# Design review: a nanobody against a HAD-IB family hydrolase

The target is a HAD-IB family hydrolase from Gammaproteobacteria.

Target sequence: MNEVAAFFDVDETIINFKSMFSFYEYWCKEKGLLTQYSEYTSRLKQDMQSGKRRELLNKDYYQQFTHVHLDALKKSGQEWFQQCLNKNIFISETISELRFHQKNGITPVFVSGSMLPVLQPIADHLGVKNIICAPLIINEEGVLTGKIGTPQTIGSGKKEALLSFCDENDIRAEDCYAYGDDISDIPMLEATGHPVCVGKNIRLMDYAALKGWRNI

Starting nanobody, numbered sequentially along the chain: QVQLVESGGGSVQAGGSLRLSCAASGKTSDLYRMGWFRQAPGKEREGVAALSWKNGKTYYADSVKGRFTVSLDNAKNTVYLQMNSLKPEDTALYYCAAGSNYSGGSRVDFNVDYWGQGTQVTVSA

Computed backbone of the complex, before any changes:
């Protein structure tokens, strides 16, 4: 039997918000790091206005966790997610797709520029065992260096990581599904035989219409 | 629920060889990847070599490619690291590592759920 996977972007695809920024706000609030949070958000806004690339903005995010113990992030991620569940956070259409695939023996896989401490609680809640995400670099004491490994799971890096997953599991990407919400997801979506656009991003919807892709 | 037991470290002169072993026990059917990380004094821990538990494909850091070989004995659930043409810069604590979840990134710098205790490799000039 040929194995088939369904690859899901997470932010704005599975959940209706941006997990990385929601988590960092929570983390800074819980750790009394309001000055660090304010400085980060000011720099982010300025860098976005000056056109700094998404890849560099994503790396800057991880630098905020330099010297943090991975176990502390994991614990905080679990607590953060429990508070998220007090709201309606899941995108119904995407969850229906996920449940359909699970029922039909199609392996769900998250593909995200976020990190495991943030993604693991979401994955556990939804019964997803496979997570493609930013590879954190830690030292011998389990402390984050503020750096991430390769590939960075943004844009074409999502495609690269998806294809590596398929190769390692003897899966044909042309048999697989992919779900994304933004034009940055196009490389990942194009890599599969069953791309699905989520939501109402007009630029992605126009691209999908040109390609004959599903939109949910 | 996976335990890793390492052996084989030691001292050699440059150009020599060592073979590290890592026996995995427990719920090894849940494993996704096994491999070796190393850490030299004052440096970040880095992935060295890894193999896919499902299909046996192997991956190597550029610094060791052609000199190190990772392999698996399926019957013993044991991963080996054959280290040839050793250099003083290979001196480090070497850790057996295993992961049960796929996470993206470098195939040698995978997300680790289980660590061994480490074994010292020392290469004299």
């Amino acid at each position: 039997m040929n194995e088939v996977a369904a690859f899901f972007d997470v932010d704005e695809t599975i959940i209706n918000f941006k997990s990385m920024f929601s988590f960092y706000e929570y983390w800074c609030k819980e750790k009394g790091l309001l000055t660090q949070y304010s400085e980060y958000t000011s720099r982010l806004k300025q860098d976005m206005q000056s056109g700094k690339r998404r890849e560099l903005l994503n790396k800057d995010y991880y630098q905020q966790f330099t010297h943090v113990h991975l176990d502390a992030l994991k614990k905080s991620g679990q607590e953060w997610f429990q508070q998220c569940l007090n709201k309606n956070i899941f995108i119904s259409e995407t969850i229906s797709e996920l449940r359909f695939h699970q029922k039909n023996g199609i392996t769900p896989v998250f593909v995200s520029g976020s990190m495991l401490p943030v993604l693991q609680p979401i994955a556990d809640h939804l019964g997803v065992k496979n997570i493609i995400c930013a590879p954190l670099i830690i030292n011998e004491e389990g402390v984050l260096t503020g750096k991430i490994g390769t590939p960075q799971t943004i844009g074409s890096g999502k495609k690269e990581a998806l294809l590596s997953f398929c190769d390692e599991n003897d899966i044909r990407a042309e048999d697989c599904y992919a779900y994304g919400d933004d034009i940055s997801d196009i490389p990942m979506l194009e890599a599969t035989g069953h791309p699905v656009c989520v939501g109402k991003n007009i630029r992605l919807m126009d691209y999908a219409a040109l390609k004959g892709w599903r939109n949910i | 629920q996976v335990q890793l037991v390492e052996s084989g470290g030691g001292s050699v002169q440059a150009g020599g060889s060592l073979r590290l072993s890592c026996a995995a026990s427990g719920k090894t059917s849940d494993l996704y990847r096994m491999g070796w990380f190393r850490q030299a004094p004052g440096k970040e821990r880095e992935g060295v070599a890894a193999l896919s538990w499902k299909n046996g494909k192997t991956y190597y850091a550029d610094s060791v490619k052609g000199r190190f070989t990772v392999s698996l004995d399926n019957a013993k659930n044991t991963v080996y690291l054959q280290m040839n043409s050793l250099k003083p810069e290979d001196t480090a604590l070497y850790y057996c590592a295993a992961g049960s979840n796929y996470s993206g990134g470098s195939r040698v710098d995978f997300n680790v759920d289980y660590w061994g205790q480490g074994t010292q490799v020392t290469v004299s000039a």

All structures and binding outcomes here are computed predictions, and none has been tested by experiment.

## CDR1 and CDR3 on the target's helices and loops

Tyr32Asp + Tyr102Ser + Asn111Leu is predicted to weaken binding greatly. In the starting design, the first parent, binder Tyr32 rests against target Glu168 and Asn169 and hydrogen-bonds to the latter. Binder Tyr102 pairs its backbone with target Ile131 and lies against Ile132 and Phe165, while binder Asn111 only grazes target Leu116. The mutant cannot be placed reliably on the target. Losing two aromatic rings is a plausible cause, but the three mutations cannot be judged separately.

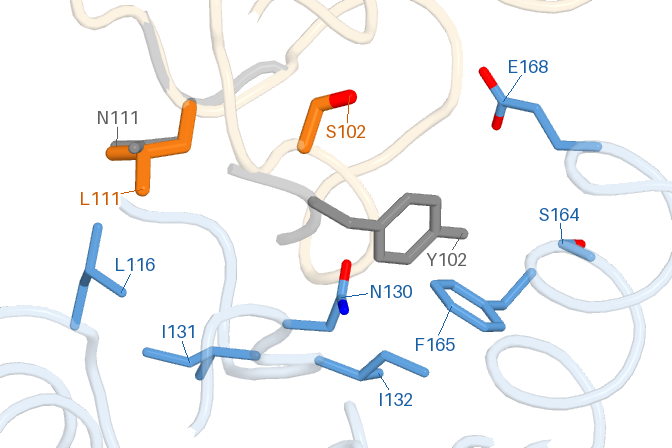
Tyr102Ser and Asn111Leu laid onto the parent's pose near target Leu116, Ile132 and Phe165, with old side chains gray, new ones orange and target residues blue. Only one of the repeated predictions is pictured each time, with dashes for its possible hydrogen bonds; the text counts only contacts that most of the models share.

For Gly104Leu, the prediction is weaker binding than the parent's. Binder Gly104 lightly brushes target Ile131, Ile132, Cys133 and Pro135, and with leucine there is no dependable binding mode. A loop this close to the target may have no room for a bulky side chain, even a hydrophobic one among nonpolar neighbors.

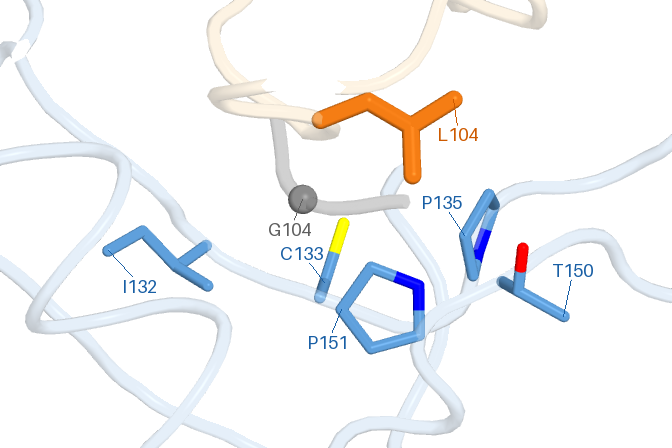
Gly104Leu beside target Ile132, Cys133 and Pro135.

## CDR1 and CDR2 around target Glu168

When Ser52Thr is introduced, the modelled complex is tighter, and this mutant becomes the parent. Both serine and threonine hydrogen-bond to target Glu168 and sit against it, but the binder's pose shifts. New hydrogen bonds join binder Tyr32 to target Glu168, binder Lys54 to target Asn169, and binder Arg107 to the backbone of target Ser164.

In exchange, binder Glu44 and Lys57 lose their salt bridges to target Lys147 and Asp167, respectively, and binder Arg45 leaves target Glu140. Threonine keeps the hydroxyl and adds a methyl group, which may settle the loops in a better position.

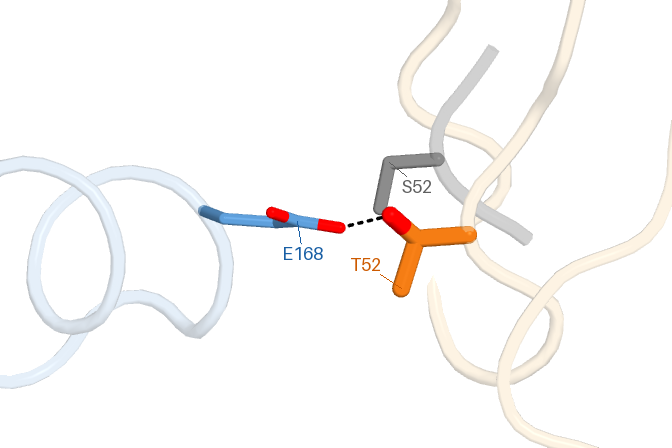
Ser52Thr beside target Glu168.

Carrying Tyr32Asn, the binder is expected to hold the target less tightly than the parent does. The tyrosine hydrogen-bonds to target Glu168 and Asn169, whereas asparagine makes no lasting contact, probably because it is too short. Binder Thr52, Lys54 and Arg107 also lose hydrogen bonds, although binder Lys57 regains its salt bridge to target Asp167. Tyr32 thus seems to support the surrounding network.

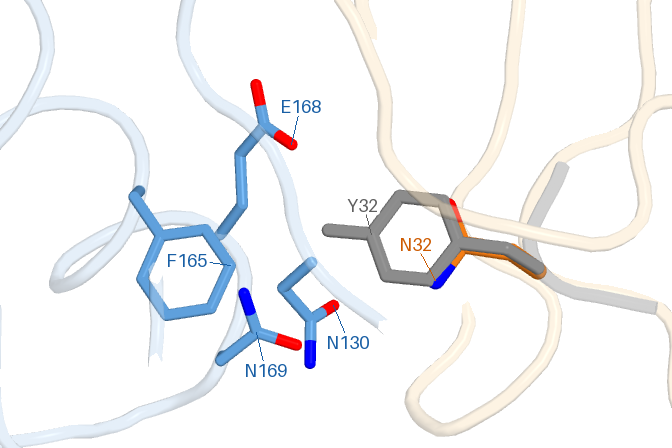
Tyr32Asn near target Phe165, Glu168 and Asn169.

The computed effect of Tyr32Arg + Lys54Thr + Tyr102Ala is a large loss of binding. In the parent, binder Tyr32 bonds to target Glu168 and Asn169, binder Lys54 forms a salt bridge with target Glu3, and binder Tyr102 covers target Ile132 and Phe165. The mutant finds no convincing pose. Polar and hydrophobic contacts are disturbed together, so no single mutation can be blamed.

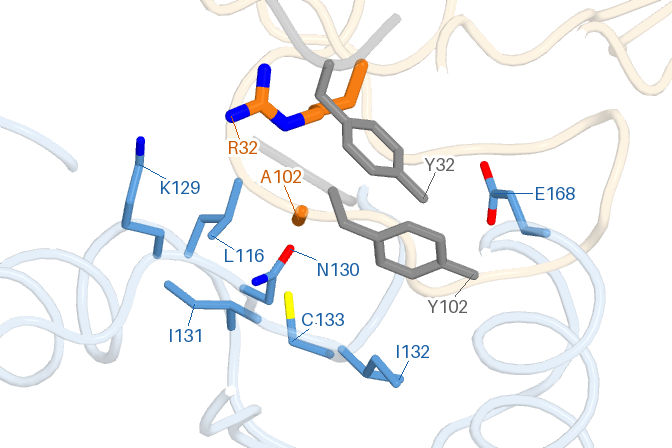
Tyr102Ala and Tyr32Arg near target Ile131, Ile132 and Glu168.

## The CDR3 tip and the CDR2 loop

With Gly105Ser, predicted binding is about the same as the parent's, and the mutation is not kept. Binder Gly105 skims target Pro135, Thr150 and Pro151, while serine skims only Pro135. Nearby, binder Asn101 and Tyr102 settle against target Lys129 and Asn130, and binder Gly104 gains a backbone hydrogen bond with target Ile131. Binder Arg107 loses its bond to target Ser164, and the changes appear to balance.

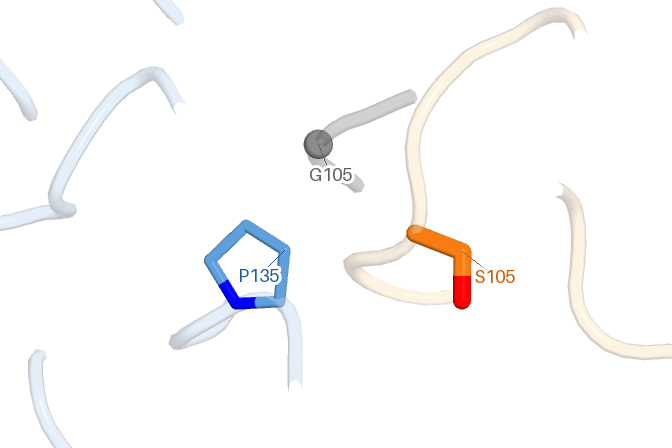
Gly105Ser beside target Pro135, with the parent laid onto the mutant's pose.

Once Asn55Trp is introduced, the predicted complex is far weaker. Binder Asn55 hydrogen-bonds to target Asp170 and to the backbone of target Glu168, and the mutant has no well-defined placement. A large indole probably cannot fit this polar site or reproduce the bonds of the small amide.

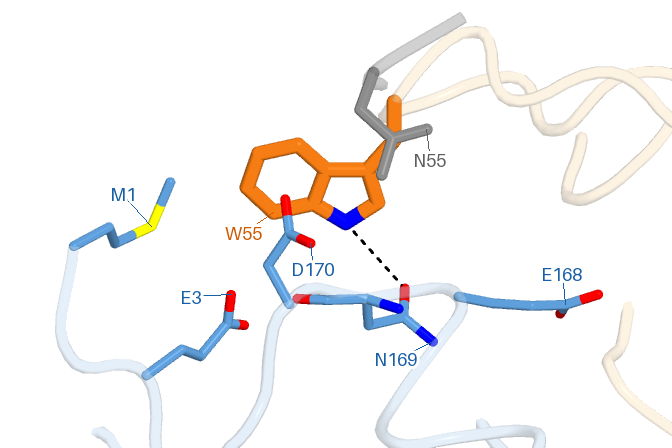
Asn55Trp near target Glu3, Glu168, Asn169 and Asp170.

With Trp53Ile + Ser103Ala + Gly105Ser, the binder forms a stronger predicted interaction than the parent, and all three mutations are carried forward. Binder position 53 has no persistent target contact before or after. Binder Ser103 only grazes target Ile131, whereas alanine nestles against target Leu116, a suitable nonpolar partner for its methyl group. Binder Ser105 now hydrogen-bonds to the backbone of target Cys133 and leans on Pro151.

The contacts gained by binder Asn101, Tyr102 and Gly104 with Gly105Ser alone appear again. Since that mutation is neutral by itself, the improvement seems to need at least one of the other two.

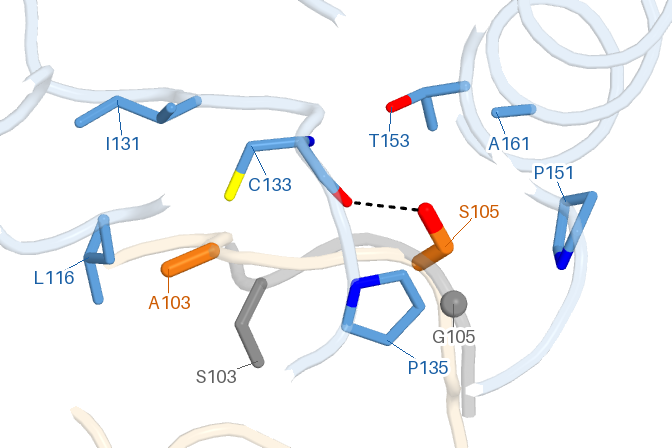
Gly105Ser and Ser103Ala near target Leu116, Cys133 and Pro151.

## CDR2 and the target's acidic patch

Tyr59Ser is predicted to strengthen binding greatly, and this mutant becomes the parent. Binder Tyr59 lies against target Glu168, while serine makes no stable contact with the target. The contacts do not explain the gain. One possibility is that removing the ring eases crowding around that glutamate.

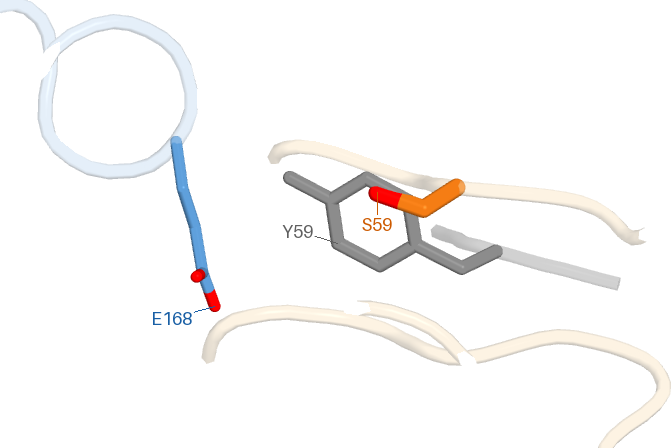
Tyr59Ser near target Glu168.

For Tyr32Asp + Lys54Leu + Lys57Arg, the prediction is much weaker binding than the parent's. Binder Tyr32 and Lys54 engage target Glu168, Asn169 and Glu3 in the parent, and binder Lys57 forms salt bridges with target Asp167 and Asp170. No trustworthy pose emerges for the mutant. Arginine preserves the charge at position 57, but adding a carboxylate and removing the other lysine probably suits this acidic surface poorly. The individual effects remain unresolved.

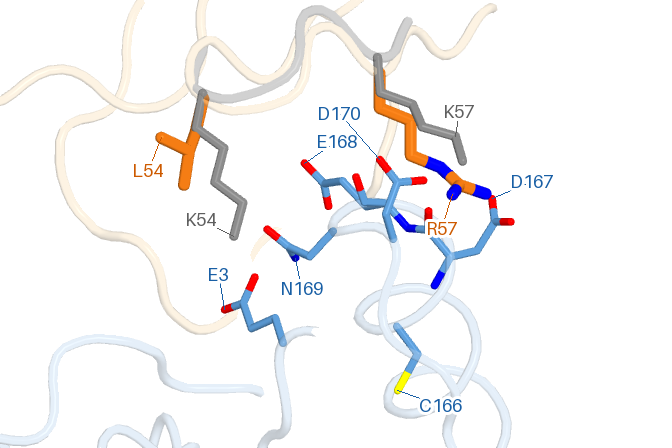
Lys57Arg and Lys54Leu laid onto the parent's pose near target Glu3, Asp167, Asn169 and Asp170.

When Lys54Phe is introduced, the computed complex is far weaker. Binder Lys54 forms a salt bridge with target Glu3 and a hydrogen bond with target Asn169. Phenylalanine still touches both residues but makes neither bond, which suggests that this position needs charge or hydrogen bonding more than simple contact.

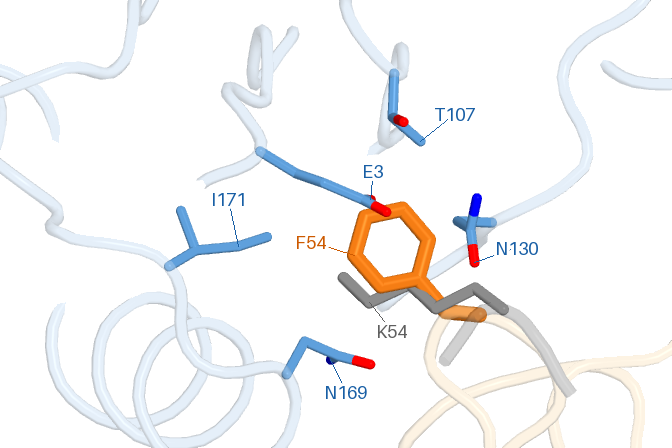
Lys54Phe near target Glu3 and Asn169, with the parent laid onto the mutant's pose.

## The CDR3 backbone and the flanking loops

Carrying Gly104Ser, the binder is expected to interact much more weakly than the parent. Binder Gly104 now pairs its backbone with target Ile131 and Cys133, whereas serine loses those bonds and merely brushes Pro135. Contacts with target Glu168 also rearrange: binder Tyr102 moves against it and binder Arg107 gains a salt bridge, while binder Tyr32 loses its hydrogen bond. Even a small side chain seems to dislodge the loop.

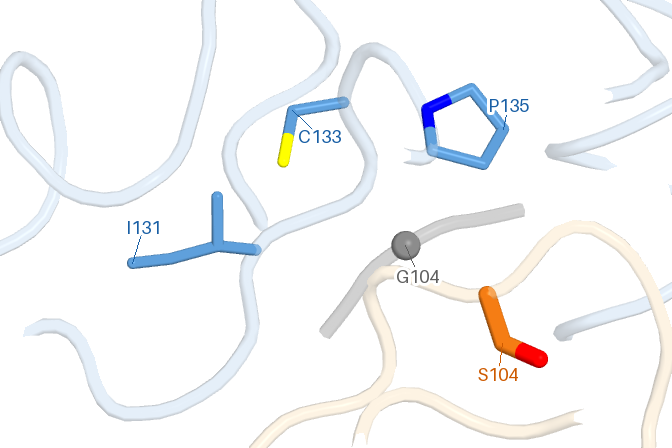
Gly104Ser near target Ile131, Cys133 and Pro135.

The modelled effect of Gly104Pro is a steep drop in binding. The parent's backbone pairing with target Ile131 and Cys133 gives way to an uncertain pose. Proline lacks an amide hydrogen and restricts the backbone, but leucine and serine also fare poorly here. The likelier shared explanation is a need for glycine's small size or conformational freedom.

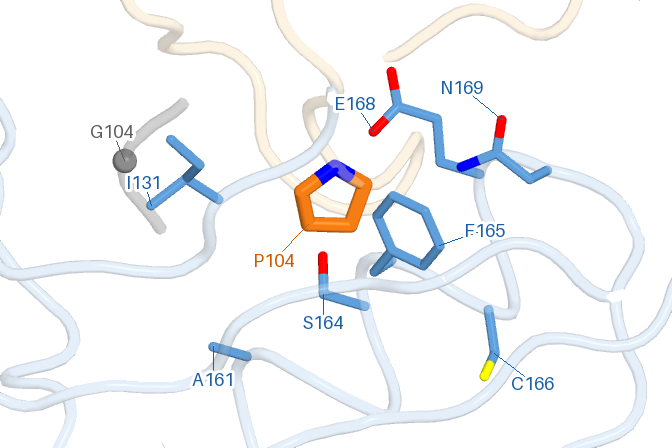
Gly104Pro laid onto the parent's pose, with target Ile131, Ala161 and Phe165.

For Arg33Leu + Asn55Ser + Ser105Gly, predicted binding falls far below the parent's. In the parent, binder Arg33 forms a salt bridge with target Glu168, and binder Asn55 bonds to target Glu168 and Asp170. Binder Ser105 sits against target Pro135 and Pro151 and bonds to the latter's backbone. The mutant has no reliable pose, and any of these losses could contribute.

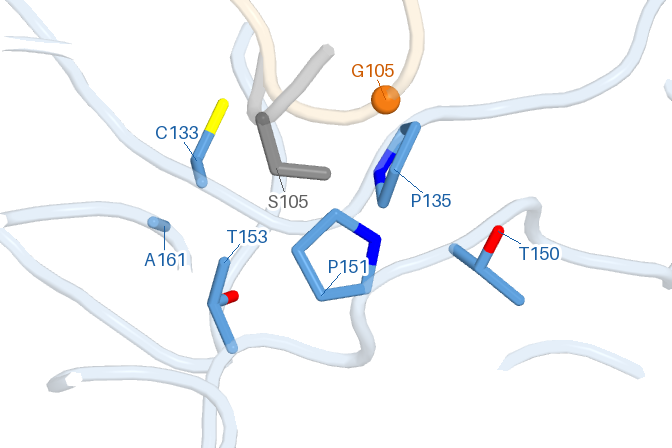
Ser105Gly near target Cys133, Pro135 and Pro151.

## The whole interface

The best design carries Ser52Thr + Trp53Ile + Tyr59Ser + Ser103Ala + Gly105Ser. It has a confidently modelled interface and is predicted to bind far better than the starting nanobody.

Final sequence: QVQLVESGGGSVQAGGSLRLSCAASGKTSDLYRMGWFRQAPGKEREGVAALTIKNGKTSYADSVKGRFTVSLDNAKNTVYLQMNSLKPEDTALYYCAAGSNYAGSSRVDFNVDYWGQGTQVTVSA

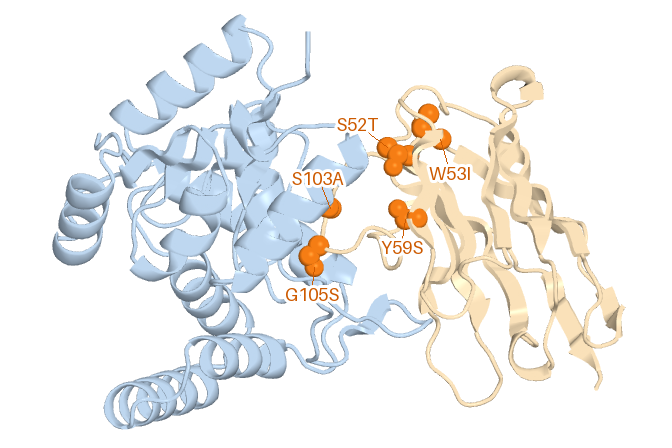
The final complex, with the target pale blue, the binder pale orange and side chains that differ from the start as orange spheres.

The predictions favor hydrogen-bond donors and positive charges facing target Glu3 and the stretch from Asp167 to Asp170. Single mutants support binder Tyr32 for its reach, Thr52 as a branched hydroxyl residue, Lys54 for its charged tip and Asn55 as a compact amide. Binder Arg33 and Lys57 add salt bridges, though neither is tested alone. At binder position 59, a small serine is strongly favored over tyrosine.

In CDR3, the predictions favor glycine at 104, pairing with the backbone of target Ile131 and Cys133. The best design also has an aromatic Tyr102 against target Ile132 and Phe165, a small nonpolar Ala103 against target Leu116, and Ser105 beside target Pro151, although support for these comes from combined mutations. The changes to avoid are any side chain at binder position 104, bulk at 55, a hydrophobic replacement at 54 and loss of the tyrosine at 32.